The target is a fibronectin type-III domain-containing protein from an amniote, and the sequence shown may be just one domain of it. The binder is an antibody Fv that meets it at a site made of beta strands and neighboring loops.

Target sequence: MSGANSKSLAFTGVLLSCLETILSANTAPDIPVIDQAYSKLSNSITVEWRAVPGATNYMLTAQDGDSFVETIVKSSPGTVTGLKPATLYRITVRSINSGGKSQPSPFRKVKTGGLSKSYVKFCMLL

Starting heavy and light chains: VH: QVQLVQSGAEVKKPGASVKVSCKASGYTFTDSVINWVRQAPGQGLEWIGWINPNNGNTKYNEKFKGRVTMTRDTSISTAYMELSRLRSDDTAVYYCATRAKVGDSSGYYWGQGTLVTVSS VL: DIQMTQSPSSLSASVGDRVTITCKASQNYQGYYAWFQQKPGKAPKALIYSDNKLQSGVPSRFSGSGSGTDFTLTISSLQPEDFATYYCQQNFEGTWTFGQGTKLEIK

The predicted pose of the binder on its target:
Amino acid sequence: MSGANSKSLAFTGVLLSCLETILSANTAPDIPVIDQAYSKLSNSITVEWRAVPGATNYMLTAQDGDSFVETIVKSSPGTVTGLKPATLYRITVRSINSGGKSQPSPFRKVKTGGLSKSYVKFCMLL
Amino acid sequence: QVQLVQSGAEVKKPGASVKVSCKASGYTFTDSVINWVRQAPGQGLEWIGWINPNNGNTKYNEKFKGRVTMTRDTSISTAYMELSRLRSDDTAVYYCATRAKVGDSSGYYWGQGTLVTVSS
Amino acid sequence: DIQMTQSPSSLSASVGDRVTITCKASQNYQGYYAWFQQKPGKAPKALIYSDNKLQSGVPSRFSGSGSGTDFTLTISSLQPEDFATYYCQQNFEGTWTFGQGTKLEIK
Repeated sequence: MSGANSKSLAFTGVLLSCLETILSANTAPDIPVIDQAYSKLSNSITVEWRAVPGATNYMLTAQDGDSFVETIVKSSPGTVTGLKPATLYRITVRSINSGGKSQPSPFRKVKTGGLSKSYVKFCMLL
Repeated sequence: QVQLVQSGAEVKKPGASVKVSCKASGYTFTDSVINWVRQAPGQGLEWIGWINPNNGNTKYNEKFKGRVTMTRDTSISTAYMELSRLRSDDTAVYYCATRAKVGDSSGYYWGQGTLVTVSS
Repeated sequence: DIQMTQSPSSLSASVGDRVTITCKASQNYQGYYAWFQQKPGKAPKALIYSDNKLQSGVPSRFSGSGSGTDFTLTISSLQPEDFATYYCQQNFEGTWTFGQGTKLEIK
């Protein structure tokens, strides 16, 4: 508890340098950008994004008005479950580190249930 | 028809608590969160927080954390907001509101409001 | 967190006028925007939800538009019953943020 003060001048210089490094490293990571978002099942949406340097986790949010579901994952891709079928969601991703959470990514619109039919039709046209 | 019916006006002394109820009908109560909003006399709208009736989870505006508790009783489709340690600047009309889906339509619906007066 | 600023804070207009009210968010959370009408002593009434969708039962002279941080409510031809206070609102991750309100008065 005590005893740090007499050694603190040299130690303070090291702490200030470490603090500057820690503050730089403790800035929230960059905002992710969603590459793809799609619904394989009527109750889930899968999201793909490029890894954000320095992020330790990501928060995925699927929102339908006031209704929303959040999921934290370690890396892309990530899947949000427990969603309503045939429902249009706005999907965002935030990156997370010890410095905080980024602002949300630009959203993607994905419809559960109905998107599965559209995906099959689109693939058949390719 | 979506309807939110709130309990009647309350007069309280500073330091007391108030519990306002909001009974929902015309939609599936557990499908939408219930928001609570207040409006002091002559002022704008201030969000207090929400409760998810399906699981009881809540989120509170930081201004009210430690003084607000939201609960619900799904058997009677009723949400509750309790505000404790009342101050004179808590005098306001308190509203419950929700975004509900009925058929193919979505929209916002508000209760009629509950006046809470805290006398100094 | 998010601040929502409406412009103007008040305005006077005549029946038949086209009125616009703007709402600017301090940060782009890309939530859902809504517009509410409130008359003295009454609960707010929804006009527009999900940025630009008309609430059932609301006249088509009301419309919502915008993107990013800038949203607008338009009343194409003002009617006597439209004199009220108007609030914008953003919903992001369950959190509601309101503008300070715009009072629309008869000229």

Numbering runs sequentially along each chain rather than by an antibody scheme. Binder residues are always marked heavy or light, and unmarked residues belong to the target. The site comprises strand residues T61, Q63, D64, S67, F68, E70, R90, T92 and R94, plus two loop segments, G65–D66 and Q103–F107.

Every structure and binding effect here is a computed estimate, not a measurement. Each step edits the parent sequence, meaning the best design up to that point, and is judged against it.

## Step 1

Does heavy N52->D / heavy R99->F improve predicted binding, or is it a liability?

It's a predicted liability. In the parent, heavy N52 in CDR-H2 has no steady target contact, while heavy R99 in CDR-H3 rests against G65 and D66. The variant cannot be placed reliably. Adding an acid and removing a positive charge may suit the acidic D66 region poorly, but the two edits cannot be judged separately.

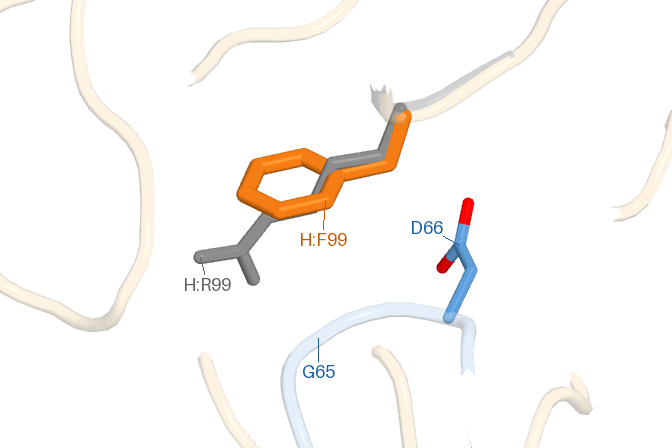
Heavy R99->F near G65 and D66, with the variant laid onto the earlier design's pose, the old side chain gray, the new one orange and target residues blue. Here and below, any dashes link polar atoms that lie close in one sampled model; the text goes by what most predictions agree on, which may be fewer bonds.

## Step 2

If you tried light N91->G / light F92->L / light E93->Y, what would you expect for binding?

A predicted decline. These CDR-L3 residues cover much of the site. Light N91 hydrogen-bonds to Q63, G65 and D66, light F92 packs against R94 and P104, and light E93 bonds to T61 and Q63 and forms a salt bridge with R94. No dependable pose emerges after the edits, perhaps because so many polar partners change at once.

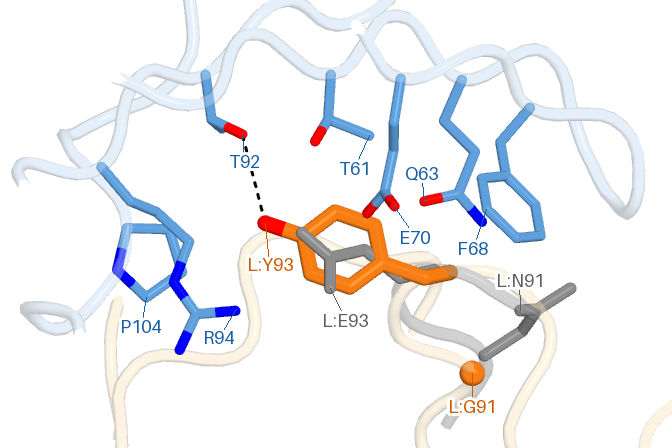
Light E93->Y and light N91->G, with T61, Q63, F68, E70, T92, R94 and P104.

## Step 3

Suppose light Q30->L is introduced. What happens to predicted binding?

It drops sharply. Light Q30 in CDR-L1 lies against P106 and F107 and hydrogen-bonds to the backbone of S105 and F107, while its own backbone bonds to R90. With leucine, the placement becomes uncertain. Leucine is similar in size but has no amide, so this loop probably wants hydrogen bonding as well as packing.

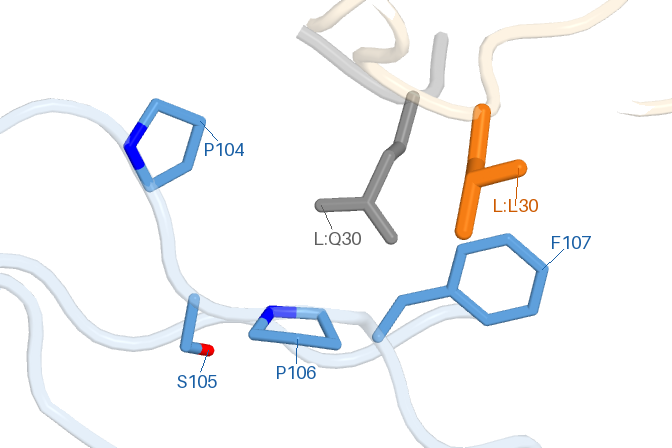
Light Q30->L beside P104, S105, P106 and F107.

## Step 4

How would heavy R99->L / light Y32->A change the modelled interaction with the target?

It would weaken it. Light Y32 in CDR-L1 spreads across Q63, D64, G65 and R90 and hydrogen-bonds to the Q63 backbone, and heavy R99 touches G65 and D66. The variant has no trustworthy pose. Alanine cannot supply the ring's surface or its hydroxyl, a plausible cause, though neither edit is isolated here.

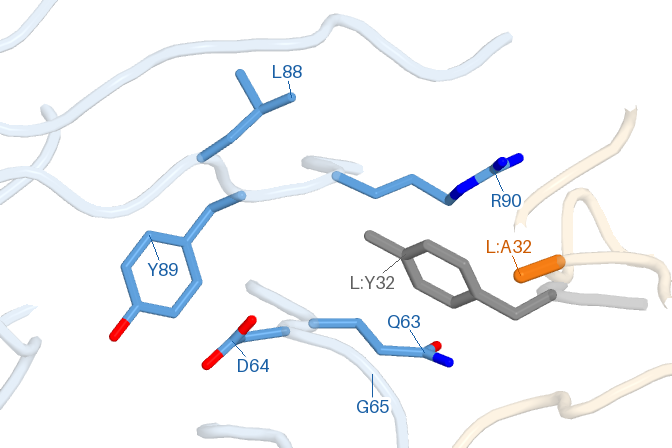
Light Y32->A among Q63, D64, G65, L88, Y89 and R90.

## Step 5

How does the heavy V33->Y variant stack up against the parent sequence on predicted binding?

Ahead of it. Heavy V33 in CDR-H1 only grazes D66, whereas tyrosine packs against it, so the longer side chain seems to fill a gap beside this loop. Elsewhere, light Q30 gains packing on S105 and gives up its backbone hydrogen bond to R90. The edit is carried into the parent sequence.

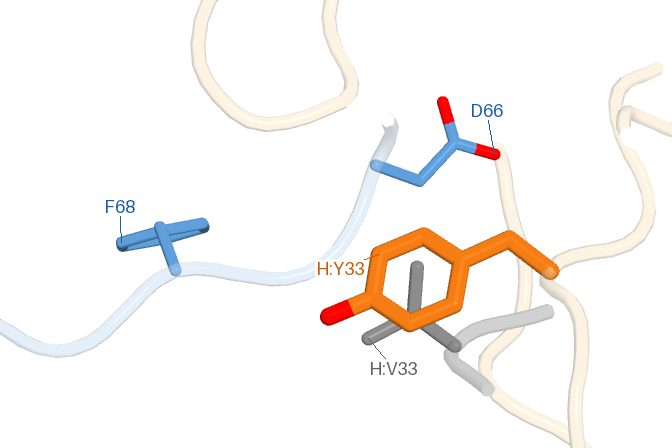
Heavy V33->Y next to D66 and F68.

## Step 6

In predicted binding, is light N91->E an improvement or a regression over the parent sequence?

A regression. Light N91 hydrogen-bonds to D66, but glutamate loses that bond and only brushes Q63 and G65. A carboxylate cannot normally donate a hydrogen bond to aspartate and probably repels it. Heavy R99 picks up a salt bridge with D66 and a bond to the G65 backbone, apparently too little to compensate, and light Q30 loses its packing on S105.

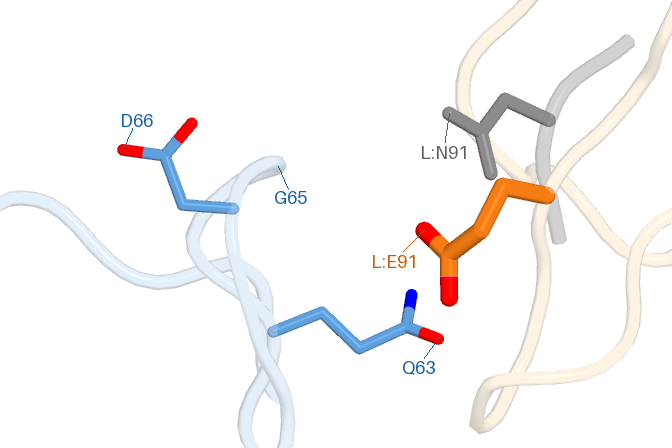
Light N91->E with Q63, G65 and D66.

## Step 7

Is heavy Y33->V / light Y29->F / light Q30->D expected to help binding, or to hurt it?

It is expected to hurt badly. In the parent, heavy Y33 packs against D66 and light Y29 against P104, while light Q30 spans T92 and S105–F107 and bonds to the F107 backbone. The variant finds no reliable position. Undoing the gain of step 5 and replacing the glutamine with a shorter acid could both contribute.

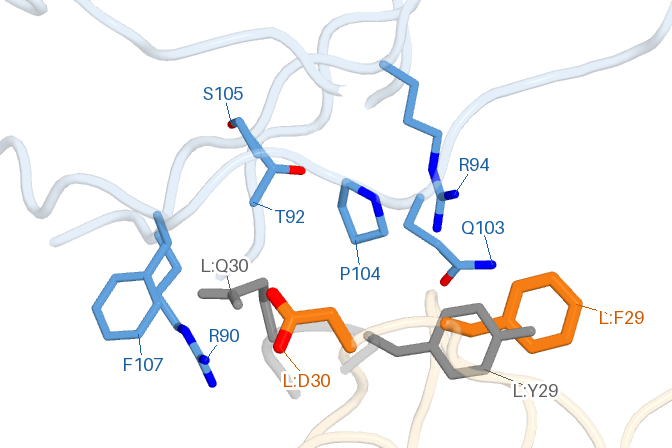
Light Q30->D and light Y29->F, with R90, T92, R94, Q103, P104, S105 and F107.

## Step 8

What binding outcome would you anticipate from light N28->S / light Y32->S?

A computed decline. Light N28 in CDR-L1 merely skims Q103 and P104, and serine there keeps no steady contact. At light 32, the packing on Q63, G65 and R90 and the bond to the Q63 backbone dwindle to a faint touch on R90. Light Y29 also leaves P104. Together with step 4, this suggests that light 32 needs a large side chain, though it is never edited alone.

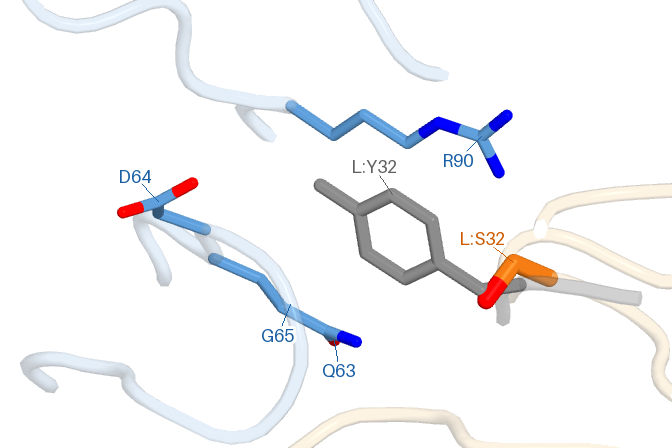
Light Y32->S facing Q63, D64, G65 and R90.

## Step 9

With light Y29->F / light G94->D in place, what happens to modelled binding?

It falls steeply. Light Y29 packs against P104, and light G94 in CDR-L3 sits just within reach of D66. The variant's pose is unresolved. Aspartate at light 94 would bring bulk and like charge close to D66, which may explain the result, but the lost tyrosine hydroxyl cannot be ruled out.

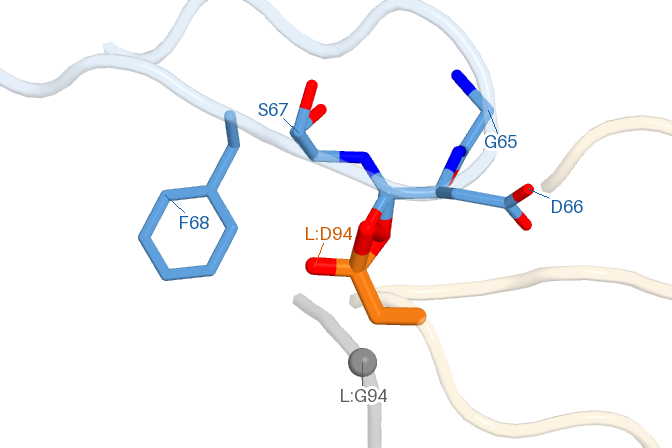
Light G94->D near G65, D66, S67 and F68.

## Step 10

How would heavy R99->S alter the predicted interaction?

It would weaken it. Arginine packs against G65, while serine packs against D66 instead. Light Q30 gains a bond to the S105 backbone but loses packing on T92 and S105, and light E93 comes away from F68. Serine may be too small to support the same fit across the interface.

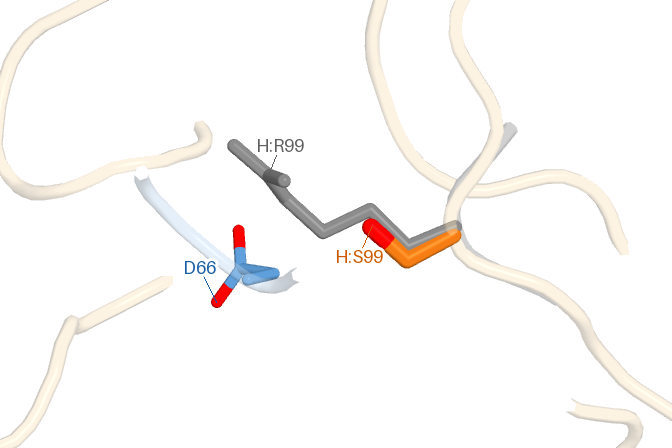
Heavy R99->S beside D66, with the old binder laid onto the new pose.

## Step 11

Where does light Q30->V stand against the parent sequence on computed binding?

Behind it. Glutamine's packing on T92 and S105–F107 and its bond to the F107 backbone give way to glancing contacts with R90 and F107. Light Y29 now packs against F107, and light E93 loses F68. Valine is short and nonpolar, so this result, like those with leucine and aspartate, points to a need for both reach and an amide.

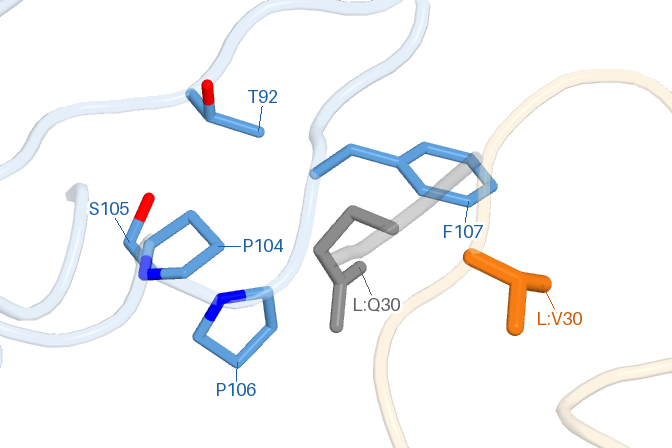
Light Q30->V with T92, P104, S105, P106 and F107.

## Step 12

Is heavy Y33->N / light S50->Q / light N91->R a predicted improvement or a regression?

A predicted regression. Asparagine at heavy 33 loses the packing on D66. Light 50 in CDR-L2 trades a marginal contact with R90 for packing on G65. Arginine at light 91 bonds to the G65 backbone instead of D66, despite its complementary charge. Losing both contacts with D66 probably outweighs what is gained at G65.

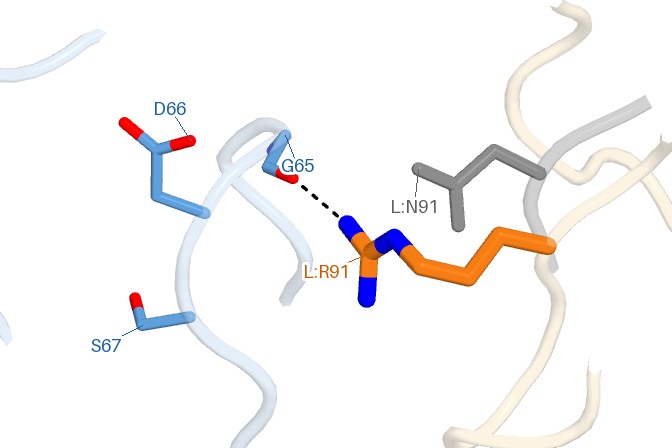
Light N91->R near G65, D66 and S67.

## Step 13

Does light N28->H improve modelled binding, or is it a liability?

It's a liability in the model. Asparagine lightly touches Q103 and P104, and histidine lightly touches only P104. So small a change in contacts does not explain the result.

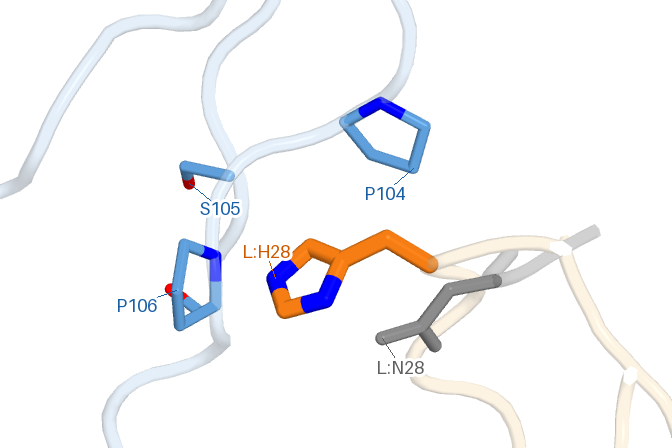
Light N28->H beside P104, S105 and P106.

## Step 14

If you tried heavy R99->H / light Q30->V, what would you anticipate for binding?

A large predicted decline. The parent has heavy R99 against G65 and light Q30 along T92 and S105–F107, but the variant cannot be positioned with any certainty. Light Q30->V alone cost less in step 11 and still gave a pose, so the histidine seems to add a penalty of its own in this pairing.

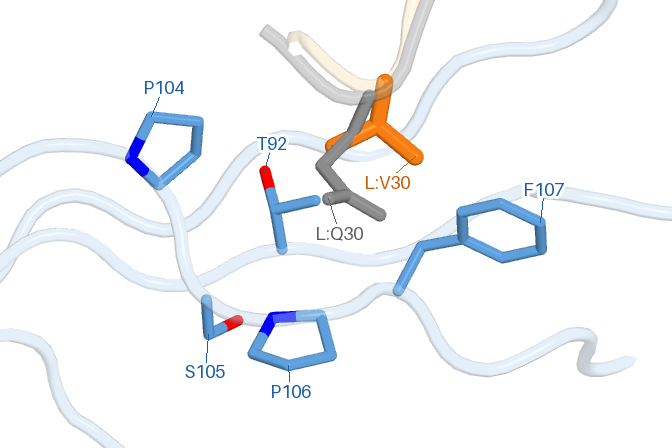
Light Q30->V against T92, P104, S105, P106 and F107.

## Step 15

Suppose heavy I34->V / heavy N35->H / light E93->Q is introduced. What happens to predicted binding?

It rises substantially. Heavy 34 makes no steady contact before or after. Heavy N35 only grazes D66, whereas histidine packs against it and hydrogen-bonds to it. Light E93 sits close to the like-charged E70. Glutamine turns that into a hydrogen bond and keeps the packing on F68, though the backbone bond to Q63 goes.

Elsewhere, light G94 forms a backbone-to-backbone bond with D66. Light Q30 gains a backbone bond to Q63 and packs against P104, which light Y29 leaves. Relieved repulsion and a better grip on D66 are both plausible causes, and no edit can take sole credit. All three join the parent sequence.

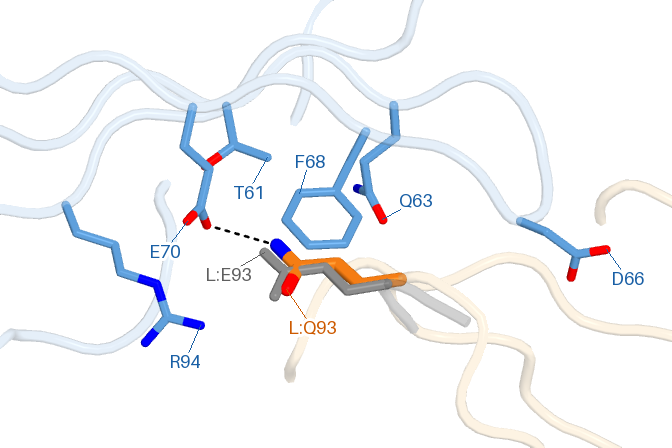
Light E93->Q with T61, Q63, D66, F68, E70 and R94.

## Step 16

How would heavy N54->K / heavy R99->L change the computed interaction with the target?

It would strengthen it. Heavy 54 in CDR-H2 has no steady target contact as either residue. Leucine at heavy 99 packs against G65, as arginine did, and light S50 gains a hydrogen bond to R90. The contacts explain the gain only in part, but they suggest that heavy 99 can do its packing without a charge. The same leucine appeared in step 4, where the parent differed and light Y32 was also removed. Both edits are kept.

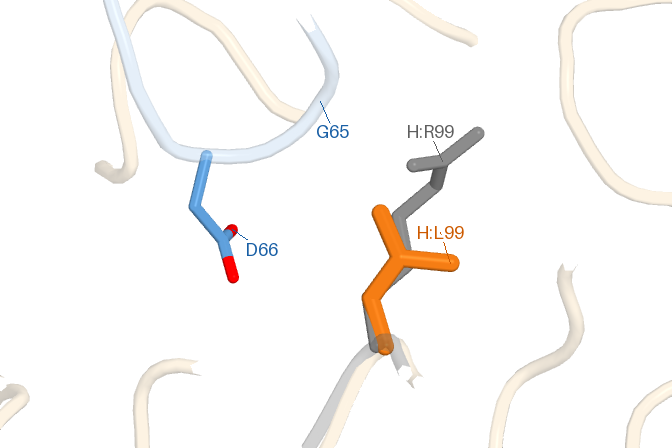
Heavy R99->L next to G65 and D66.

## The best design

The step 16 variant is the best overall, with a confidently modelled interface and predicted binding far ahead of the start. It carries heavy V33->Y / heavy I34->V / heavy N35->H / heavy N54->K / heavy R99->L / light E93->Q.

Final heavy and light chains: VH: QVQLVQSGAEVKKPGASVKVSCKASGYTFTDSYVHWVRQAPGQGLEWIGWINPKNGNTKYNEKFKGRVTMTRDTSISTAYMELSRLRSDDTAVYYCATLAKVGDSSGYYWGQGTLVTVSS VL: DIQMTQSPSSLSASVGDRVTITCKASQNYQGYYAWFQQKPGKAPKALIYSDNKLQSGVPSRFSGSGSGTDFTLTISSLQPEDFATYYCQQNFQGTWTFGQGTKLEIK

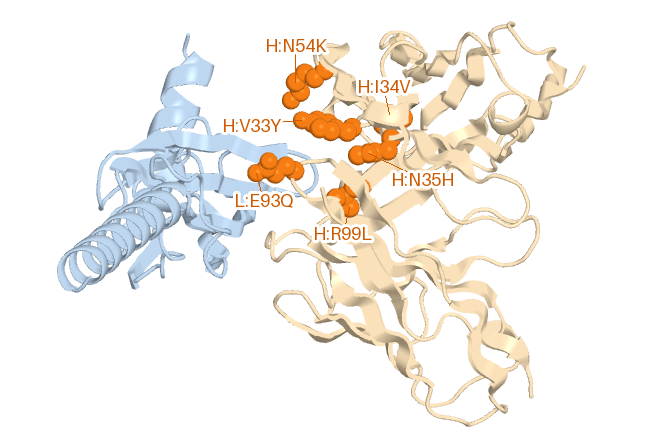
The whole final complex, with the target pale blue, the binder pale orange and the side chains that differ from the start as orange spheres.

## What this target wants

The predictions favor surrounding D66 with uncharged partners. Heavy H35, light N91 and light W96 hydrogen-bond to it, heavy Y33 packs against it, and light G94 meets it backbone to backbone. Next door, G65 accepts aliphatic packing from heavy L99.

Along the P104–F107 loop, they favor glutamine at light 30, long enough to pack and able to bond to the target's backbone, with light Q27 bonding to Q103 nearby. Light 32 appears to need a broad ring such as tyrosine to cover Q63–G65 and R90. R90 also takes a salt bridge from light D51 and hydrogen bonds from light S50 and the backbone of light G31. Beside F68 and E70, the best design uses a neutral amide at light 93.

The predictions argue against nonpolar or shorter residues at light 30, an acid at light 91, serine at heavy 99 and histidine at light 28. On the weaker evidence of combined edits, they also discourage shrinking light 32, placing arginine at light 91 or histidine at heavy 99, and putting acids at light 93 or 94, close to the target's own negative charges.